Scientist: The starting design is a nanobody against TolB from Streptomyces, possibly a single domain of that protein.

Target: MADIDGSPATRVTHTAGDDLHPTWSPDGKYLAFNRADASGHSRLIRMRLSTLAQTAITASGSHDWAPDWSHGNRIAFSRVDSSGYARLYLVRPDGTGPHRITAARLNDKNPSWSPDGTRLVFTRGGADDGDPEHLFLVRADGTGLTQLTKSDSHDLEADWRP

Starting nanobody: QVQLVESGGGLVQAGGSLRLSCAASGRISIIIVMGWFRQAPGKEREFVAVVIYIGGSIDYAHSVKGRFTISRDNAKNTVYLQMNSLKPEDTAVYYCAVLLIGPSGSLYLYWGQGTQVTVSS

Predicted complex (target, then binder):
């Protein structure tokens, strides 16, 4: 039963489950994250922490998630484009200059910037359910794609270690 | 579940002072921001004062700087707003807000019920 002494605080407002994968701006004043709509599609949102003011980074109509904000003030993220595959994209924090950096007919997820902001590590899954996932490395310009892990690994999460 | 309990509002003459309090309780995970916002009739909710917990920085709306002071008690997950030199323009419902990272890394933004502050001329 509800606690009596704390008179029912009947108005608790939150965005439960819709706002995921927060990433901080280099100066710590902003968060970026992805927000799902009622259809389950998501877009990237930027929030100023001092005001909680929110603005869209990416346009509606795409499915964007798992942003990672670099020290070089660029945001990497995953997008399902018209091919139906998840690809890695970059965008500036103000939403300008979105562009794709991977193009394989495979699913590229959860990018994470190197500390110096020049490269990304990410998880690449195959086109089919149950295909193995592997960690890959790529330069910010899309060159230098390198597989980092042996085959037969599943449920990988990208993270950087020196 | 997180609950926010605001207190300290009321009616005060212009030039007076009030102290608001907001305590967060329940399943408190990692707090990112806690602070105060207000909404006057017919206006949008606006920022007043916040503490950003990582780094401990404090920020104020221009309209209240020098008159209002936010402080916190981390052991109690509580923030306070000392409001001095109140003006009729400060009349609003004052809301406490907390932004936190919950289980699974999800963001949650909770708002209190609000407390009325009325400043008579």
């Amino acid at each position: 039963m509800a606690d009596i002494d704390g008179s029912p605080a009947t108005r608790v407002t939150h965005t439960a489950g819709d706002d995921l994968h927060p990433t901080w701006s280099p100066d710590g004043k902003y968060l970026a994250f992805n927000r799902a709509d009622a259809s389950g599609h998501s877009r990237l949102i930027r929030m100023r922490l001092s005001t909680l003011a929110q603005t869209a980074i990416t346009a509606s109509g795409s499915h964007d998630w798992a942003p990672d904000w670099s020290h070089g003030n660029r945001i990497a993220f995953s997008r399902v484009d018209s091919s139906g595959y998840a690809r890695l994209y970059l965008v500036r924090p103000d939403g300008t200059g979105p562009h794709r950096i991977t193009a394989a007919r495979l699913n590229d997820k959860n990018p994470s910037w190197s500390p110096d902001g020049t490269r990304l590590v990410f998880t690449r899954g195959g086109a089919d359910d149950g295909d193995p996932e592997h960690l890959f490395l790529v330069r910010a310009d899309g060159t230098g794609l390198t597989q980092l892990t042996k085959s037969d690994s599943h449920d990988l999460e990208a993270d950087w270690r020196p | 579940q997180v609950q926010l309990v605001e207190s300290g509002g009321g009616l005060v003459q212009a030039g007076g002072s009030l102290r608001l309090s907001c305590a967060a309780s329940g399943r408190i995970s990692i707090i990112i921001v806690m602070g105060w916002f207000r909404q006057a009739p017919g206006k949008e909710r606006e920022f007043v004062a916040v503490v950003i917990y990582i780094g401990g920085s404090i920020d104020y709306a221009h309209s209240v700087k020098g008159r209002f002071t936010i402080s916190r008690d981390n052991a109690k997950n509580t923030v306070y707003l000392q409001m001095n030199s109140l003006k009729p323009e400060d009349t609003a419902v004052y809301y406490c807000a907390v932004l936190l990272i919950g289980p699974s890394g999800s963001l949650y933004l909770y708002w209190g019920q609000g407390t009325q502050v009325t400043v008579s001329s």

Numbering is sequential along each chain, with no antibody scheme. How does the binder sit?

Colleague: Its CDR3 places L107 against target P22, L31 and F33, with a backbone hydrogen bond to target D19. Binder I32 and I54 rest on target W24, and V33 and I52 on target L49. The framework's F37, F47 and W111 cover the target's S50 to L52 stretch. All structures and binding changes here are computed, and none is confirmed by measurement.

Scientist: How does binding shift, if at all, with V50H/Y110T in the binder?

Colleague: It is predicted to shift sharply downward. V50 in CDR2 packs against target S50, while Y110 in CDR3 has no steady partner, and the mutant has no reliable pose. A bulkier, polar histidine may fit poorly, but either substitution could be responsible.

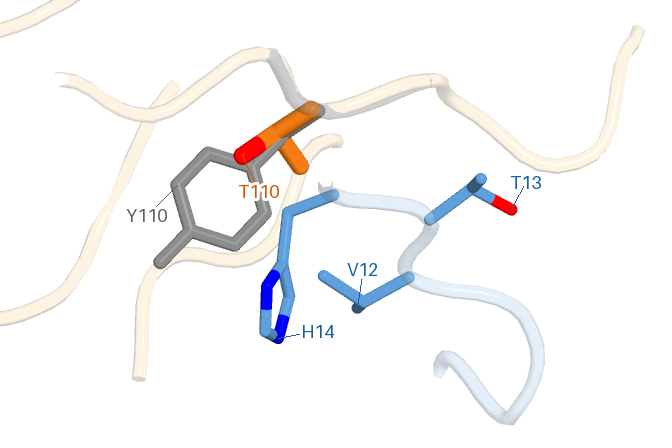
Y110T laid onto the earlier pose near target V12, T13 and H14, with the old side chain gray, the new one orange and target residues blue. In every panel, a dashed line is a polar contact in that particular model; a bond that most other predictions lack is treated as absent in the text.

Scientist: Predict the effect of L107R/L109T on complex formation.

Colleague: It is predicted to be strongly disfavored, with no dependable placement left. These CDR3 leucines cover hydrophobic surface, L107 on target P22, L31 and F33, and L109 on target L52. Charged and polar replacements plausibly suit it badly, though their effects can't be separated.

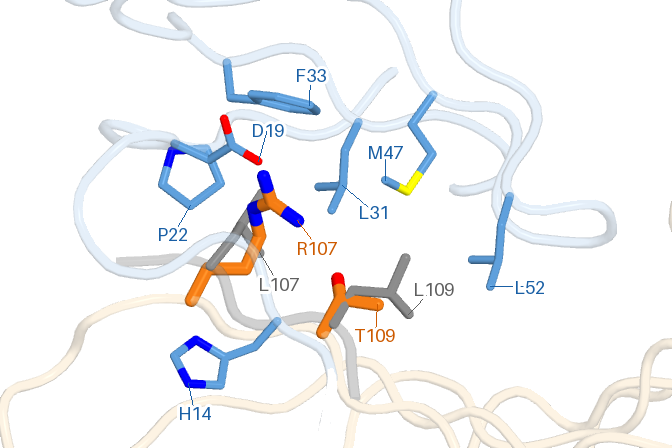
L107R/L109T laid onto the earlier pose, with target D19, P22, L31, F33 and L52.

Scientist: Would I regret ordering G105K/S106T?

Colleague: Not really; predicted binding is about unchanged. Both CDR3 residues originally just graze the target's D19 to P22 loop. K105 makes a backbone hydrogen bond with target H21 and T106 packs against target L20, yet these bring no evident gain. We keep the starting design.

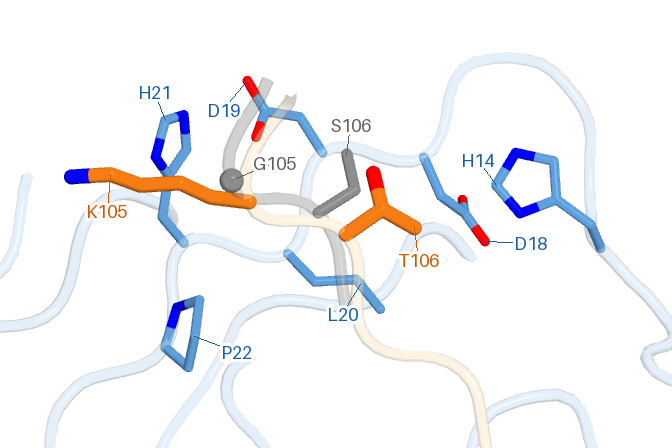
G105K/S106T beside target D19, L20, H21 and P22.

Scientist: True or false: V50L outperforms the working design.

Colleague: False, it is predicted to underperform. Leucine still meets target S50, and binder Y110 picks up target R11, but framework W111 loses target L52. The longer side chain may disturb how the framework seats.

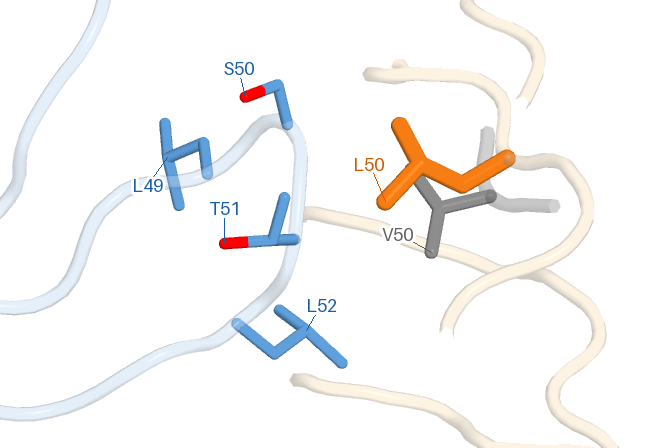
V50L next to target L49, S50, T51 and L52.

Scientist: Is binding impaired by I52T?

Colleague: Yes, severely, in the prediction. Isoleucine in CDR2 lies against target L49, whereas the threonine mutant can't be placed with confidence. A smaller, more polar side chain probably covers that leucine too poorly.

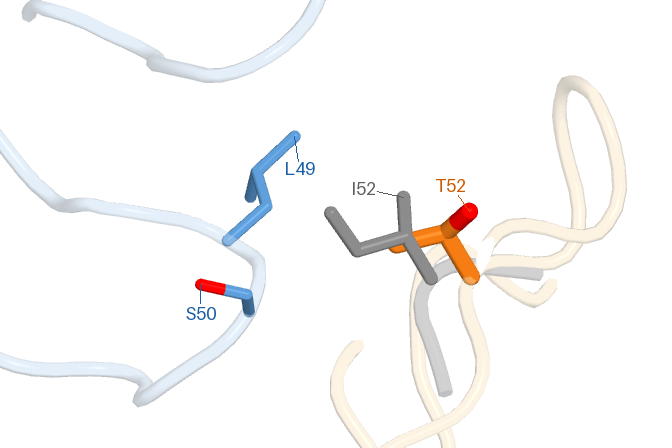
I52T near target L49 and S50.

Scientist: What's the binding verdict on I52Y/I101V?

Colleague: Unfavorable: much weaker predicted binding, and no settled pose. The pair enlarges the residue on target L49 and shortens a CDR3 residue that just brushes target P22. Neither can be blamed individually.

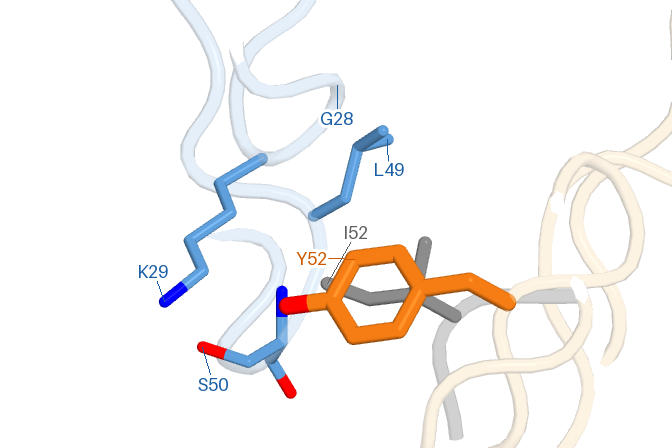
I52Y near target G28, K29, L49 and S50.

Scientist: Which way does L99M move binding?

Colleague: Downward, by the prediction. L99 in CDR3 packs against target M47, and with methionine the pose becomes uncertain. Both are hydrophobic, so leucine's branched, less flexible shape may be what helps.

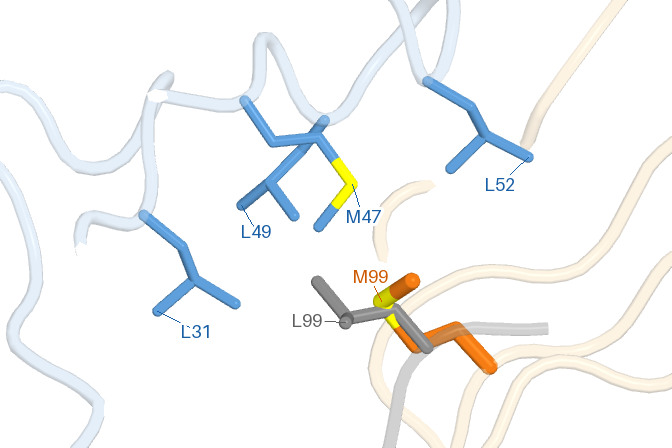
L99M among target L31, M47, L49 and L52.

Scientist: What does Y108R do to complex formation?

Colleague: Complex formation is predicted to be favored. Tyrosine in CDR3 rests on target A16; arginine only skims target D18, and the binder repositions. A positive charge might suit that acidic neighbor, but so faint a contact doesn't explain the gain. Y108R enters the working design.

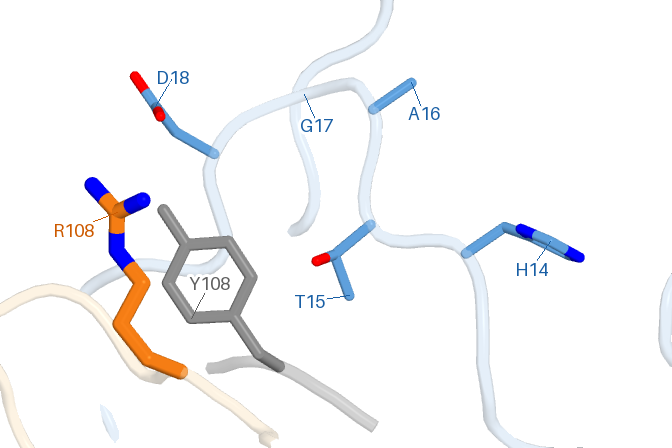
Y108R beside target H14, A16 and D18.

Scientist: Is V33T/I52R an order I'd regret?

Colleague: Probably; predicted binding gets far worse. V33 in CDR1 and I52 both pack against target L49, and the mutant finds no convincing pose. A hydroxyl and a charge likely make poor company for that leucine.

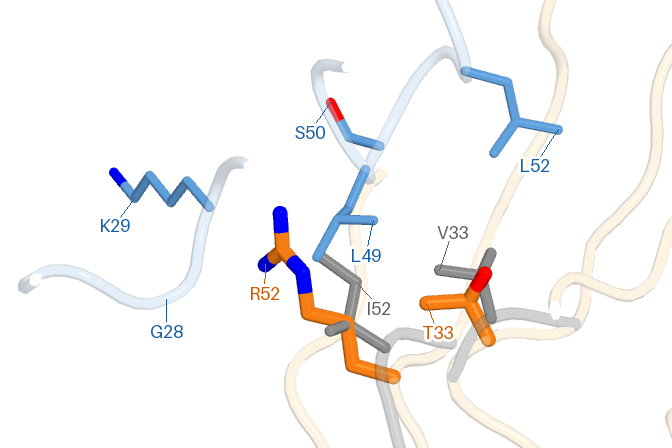
V33T/I52R laid onto the earlier pose, with target K29, L49 and S50.

Scientist: True or false: G55I/I101M beats the working design.

Colleague: True, it is predicted to bind better. G55 in CDR2 has no steady contact, but isoleucine reaches target G28. Where I101 hardly meets target P22, methionine packs against both P22 and W24. The pose shifts and binder L99 leaves target M47. Added nonpolar coverage may outweigh that loss, though the credit belongs to the pair. Both are carried forward.

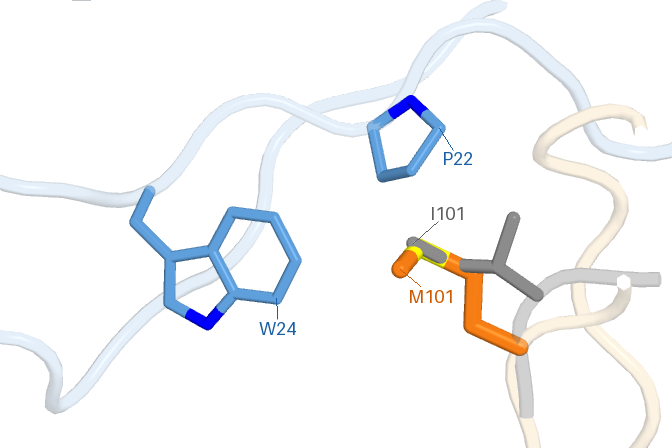
I101M with target P22 and W24.

Scientist: Does I32V/D59M impair binding?

Colleague: Yes, it is predicted to be badly impaired, with no trustworthy pose. I32 in CDR1 now spans target W24 and L49, and D59 in CDR2 meets target S50. Valine may fall short, or losing the aspartate may matter, or both.

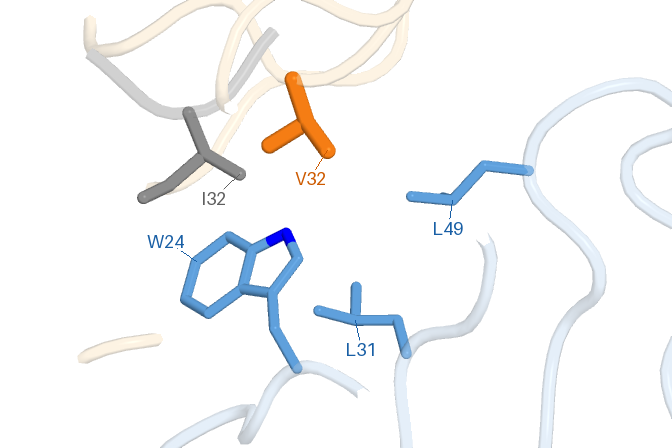
I32V near target W24, L31 and L49.

Scientist: And the verdict on D59P?

Colleague: Unfavorable, with a large predicted loss. Proline still touches target S50, but the binder shifts and its M101 loses target W24. Proline removes both the charge and a backbone NH, so it may also distort this end of CDR2.

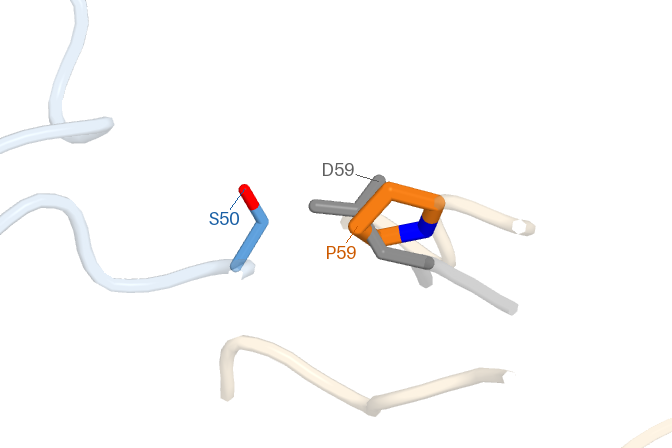
D59P beside target S50.

Scientist: How does binding shift with I55T/G105L?

Colleague: It is expected to shift downward. Threonine gives up isoleucine's contact with target G28. Leucine replaces glycine's glancing contacts with packing and a backbone hydrogen bond to target H21, and the pose moves. The lost contact may count for more, but neither substitution is isolated.

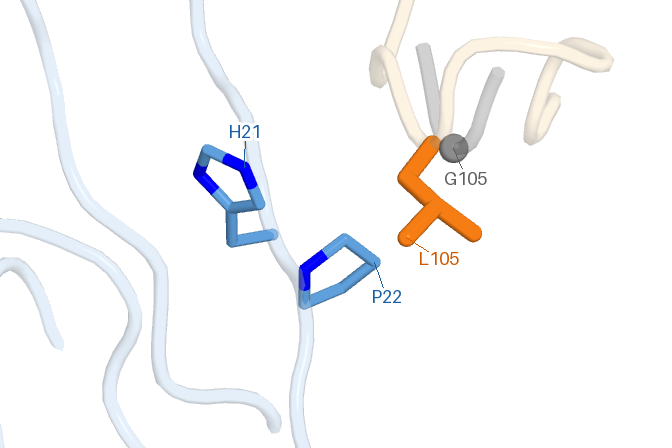
G105L with target H21 and P22.

Scientist: Predict complex formation with V33Y.

Colleague: It comes out heavily disfavored in the prediction. Valine sits against target L49, and with tyrosine no clear pose emerges. The ring is probably too large for that space.

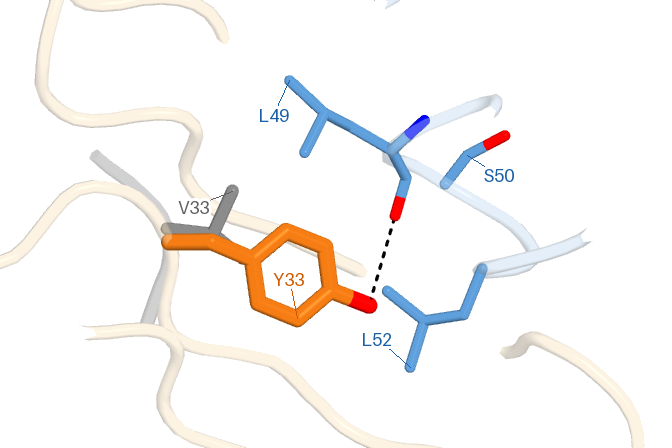
V33Y near target L49, S50 and L52.

Scientist: Would I be sorry to order L107M?

Colleague: Probably; modelled binding gets worse. Methionine keeps the backbone bond to target D19 and the packing on P22, L31 and F33, and also packs on D19. The pose shifts, bringing binder R108 onto target H14 and Y110 onto target V12. These contacts don't explain the decline; leucine's shape may simply fit better.

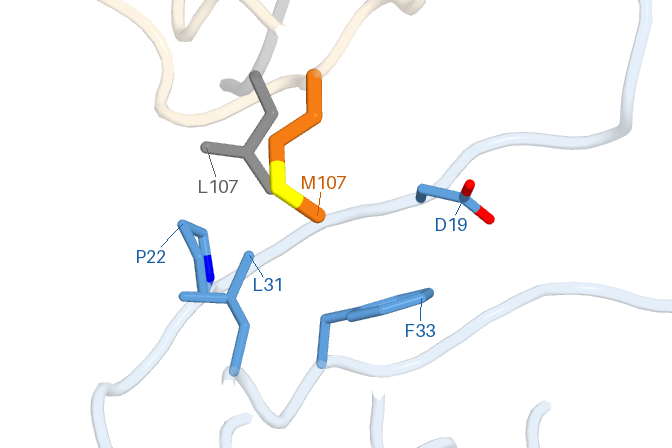
L107M among target D19, P22, L31 and F33.

Scientist: True or false: I54G outperforms the working design.

Colleague: False, the two are predicted to roughly tie. Glycine loses this CDR2 position's contact with target W24, perhaps cheaply because binder I32 and M101 also cover that ring. The working design keeps I54.

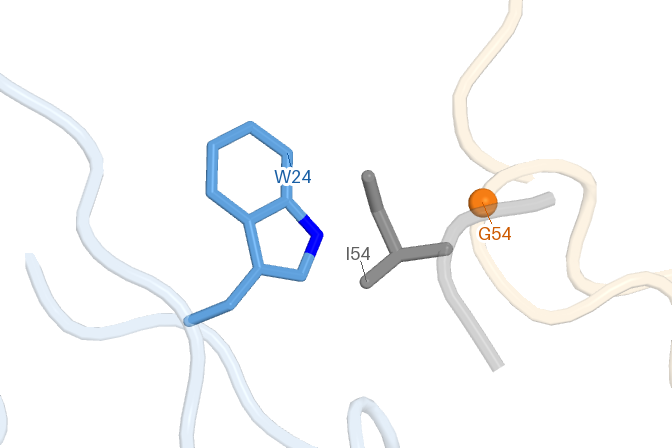
I54G beside target W24.

Scientist: Is binding impaired by D59S/S106T?

Colleague: Yes, greatly, by the prediction, and the pose is unresolved. D59 normally meets target S50, while S106 grazes target D19 and L20. S106T was tolerated alongside G105K, so suspicion falls on losing the aspartate, though that is an inference.

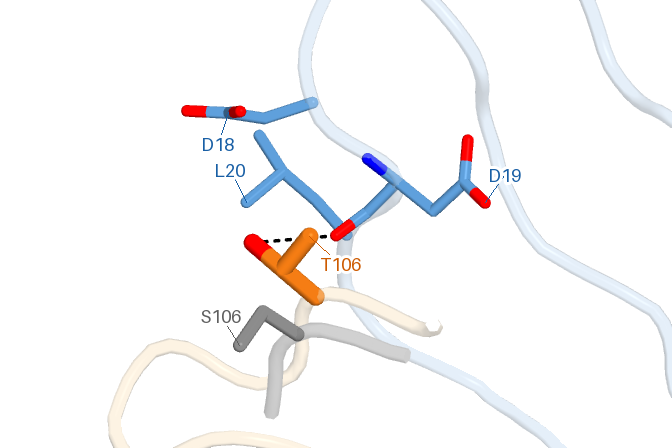
S106T near target D18, D19 and L20.

Scientist: What's the verdict on I52Y/I54R?

Colleague: Favorable: stronger predicted binding. Tyrosine keeps target L49 and adds K29, while arginine stays on target W24, where its flat, charged group could suit the ring. Binder D59 trades target S50 for a salt bridge with K29, and I32 gains target L31. I52Y fared badly with I101V, so its effect seems to depend on the surrounding residues. Both substitutions are kept.

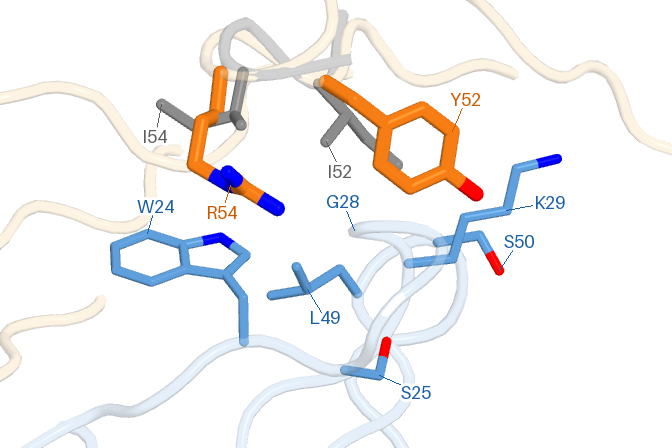
I52Y/I54R with target W24, K29, L49 and S50.

Scientist: Which design comes out best overall?

Colleague: The one carrying I52Y/I54R/G55I/I101M/Y108R. It is predicted to bind far better than the start, with a confidently modelled interface.

Final nanobody: QVQLVESGGGLVQAGGSLRLSCAASGRISIIIVMGWFRQAPGKEREFVAVVYYRIGSIDYAHSVKGRFTISRDNAKNTVYLQMNSLKPEDTAVYYCAVLLMGPSGSLRLYWGQGTQVTVSS

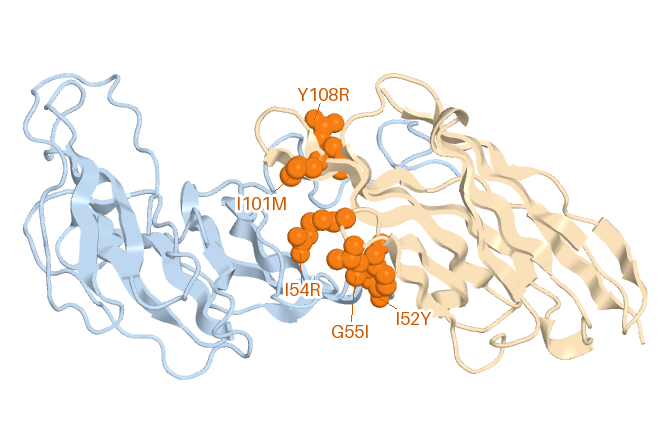
The whole final complex, with the target pale blue, the binder pale orange and side chains that differ from the start as orange spheres.

Scientist: So what does this target want from a binder?

Colleague: The predictions favor well-fitted hydrophobic side chains at the center. That means binder L107 on target P22, L31 and F33, I32 across target W24, L31 and L49, and a small V33 on target L49. Binder V50, F37, F47, L109 and W111 cover target S50 to L52. Leucine is also preferred to methionine at binder position 99.

Around that center, they favor two pairs: M101 on target P22 and W24 with I55 on target G28, and Y52 on target L49 and K29 with R54 on target W24. Binder D59 offers target K29 a negative charge, and every mutant replacing it fares much worse. R108 is favored too, although it ends up near the like-charged target R11, so its benefit remains unexplained.

Binder positions 54, 105 and 106 look more forgiving. The predictions discourage extra bulk at binder 33 and 50, a small polar residue at 52, proline at 59, and polar replacement of the leucine pair at 107 and 109. Extra contacts alone don't ensure better predicted binding.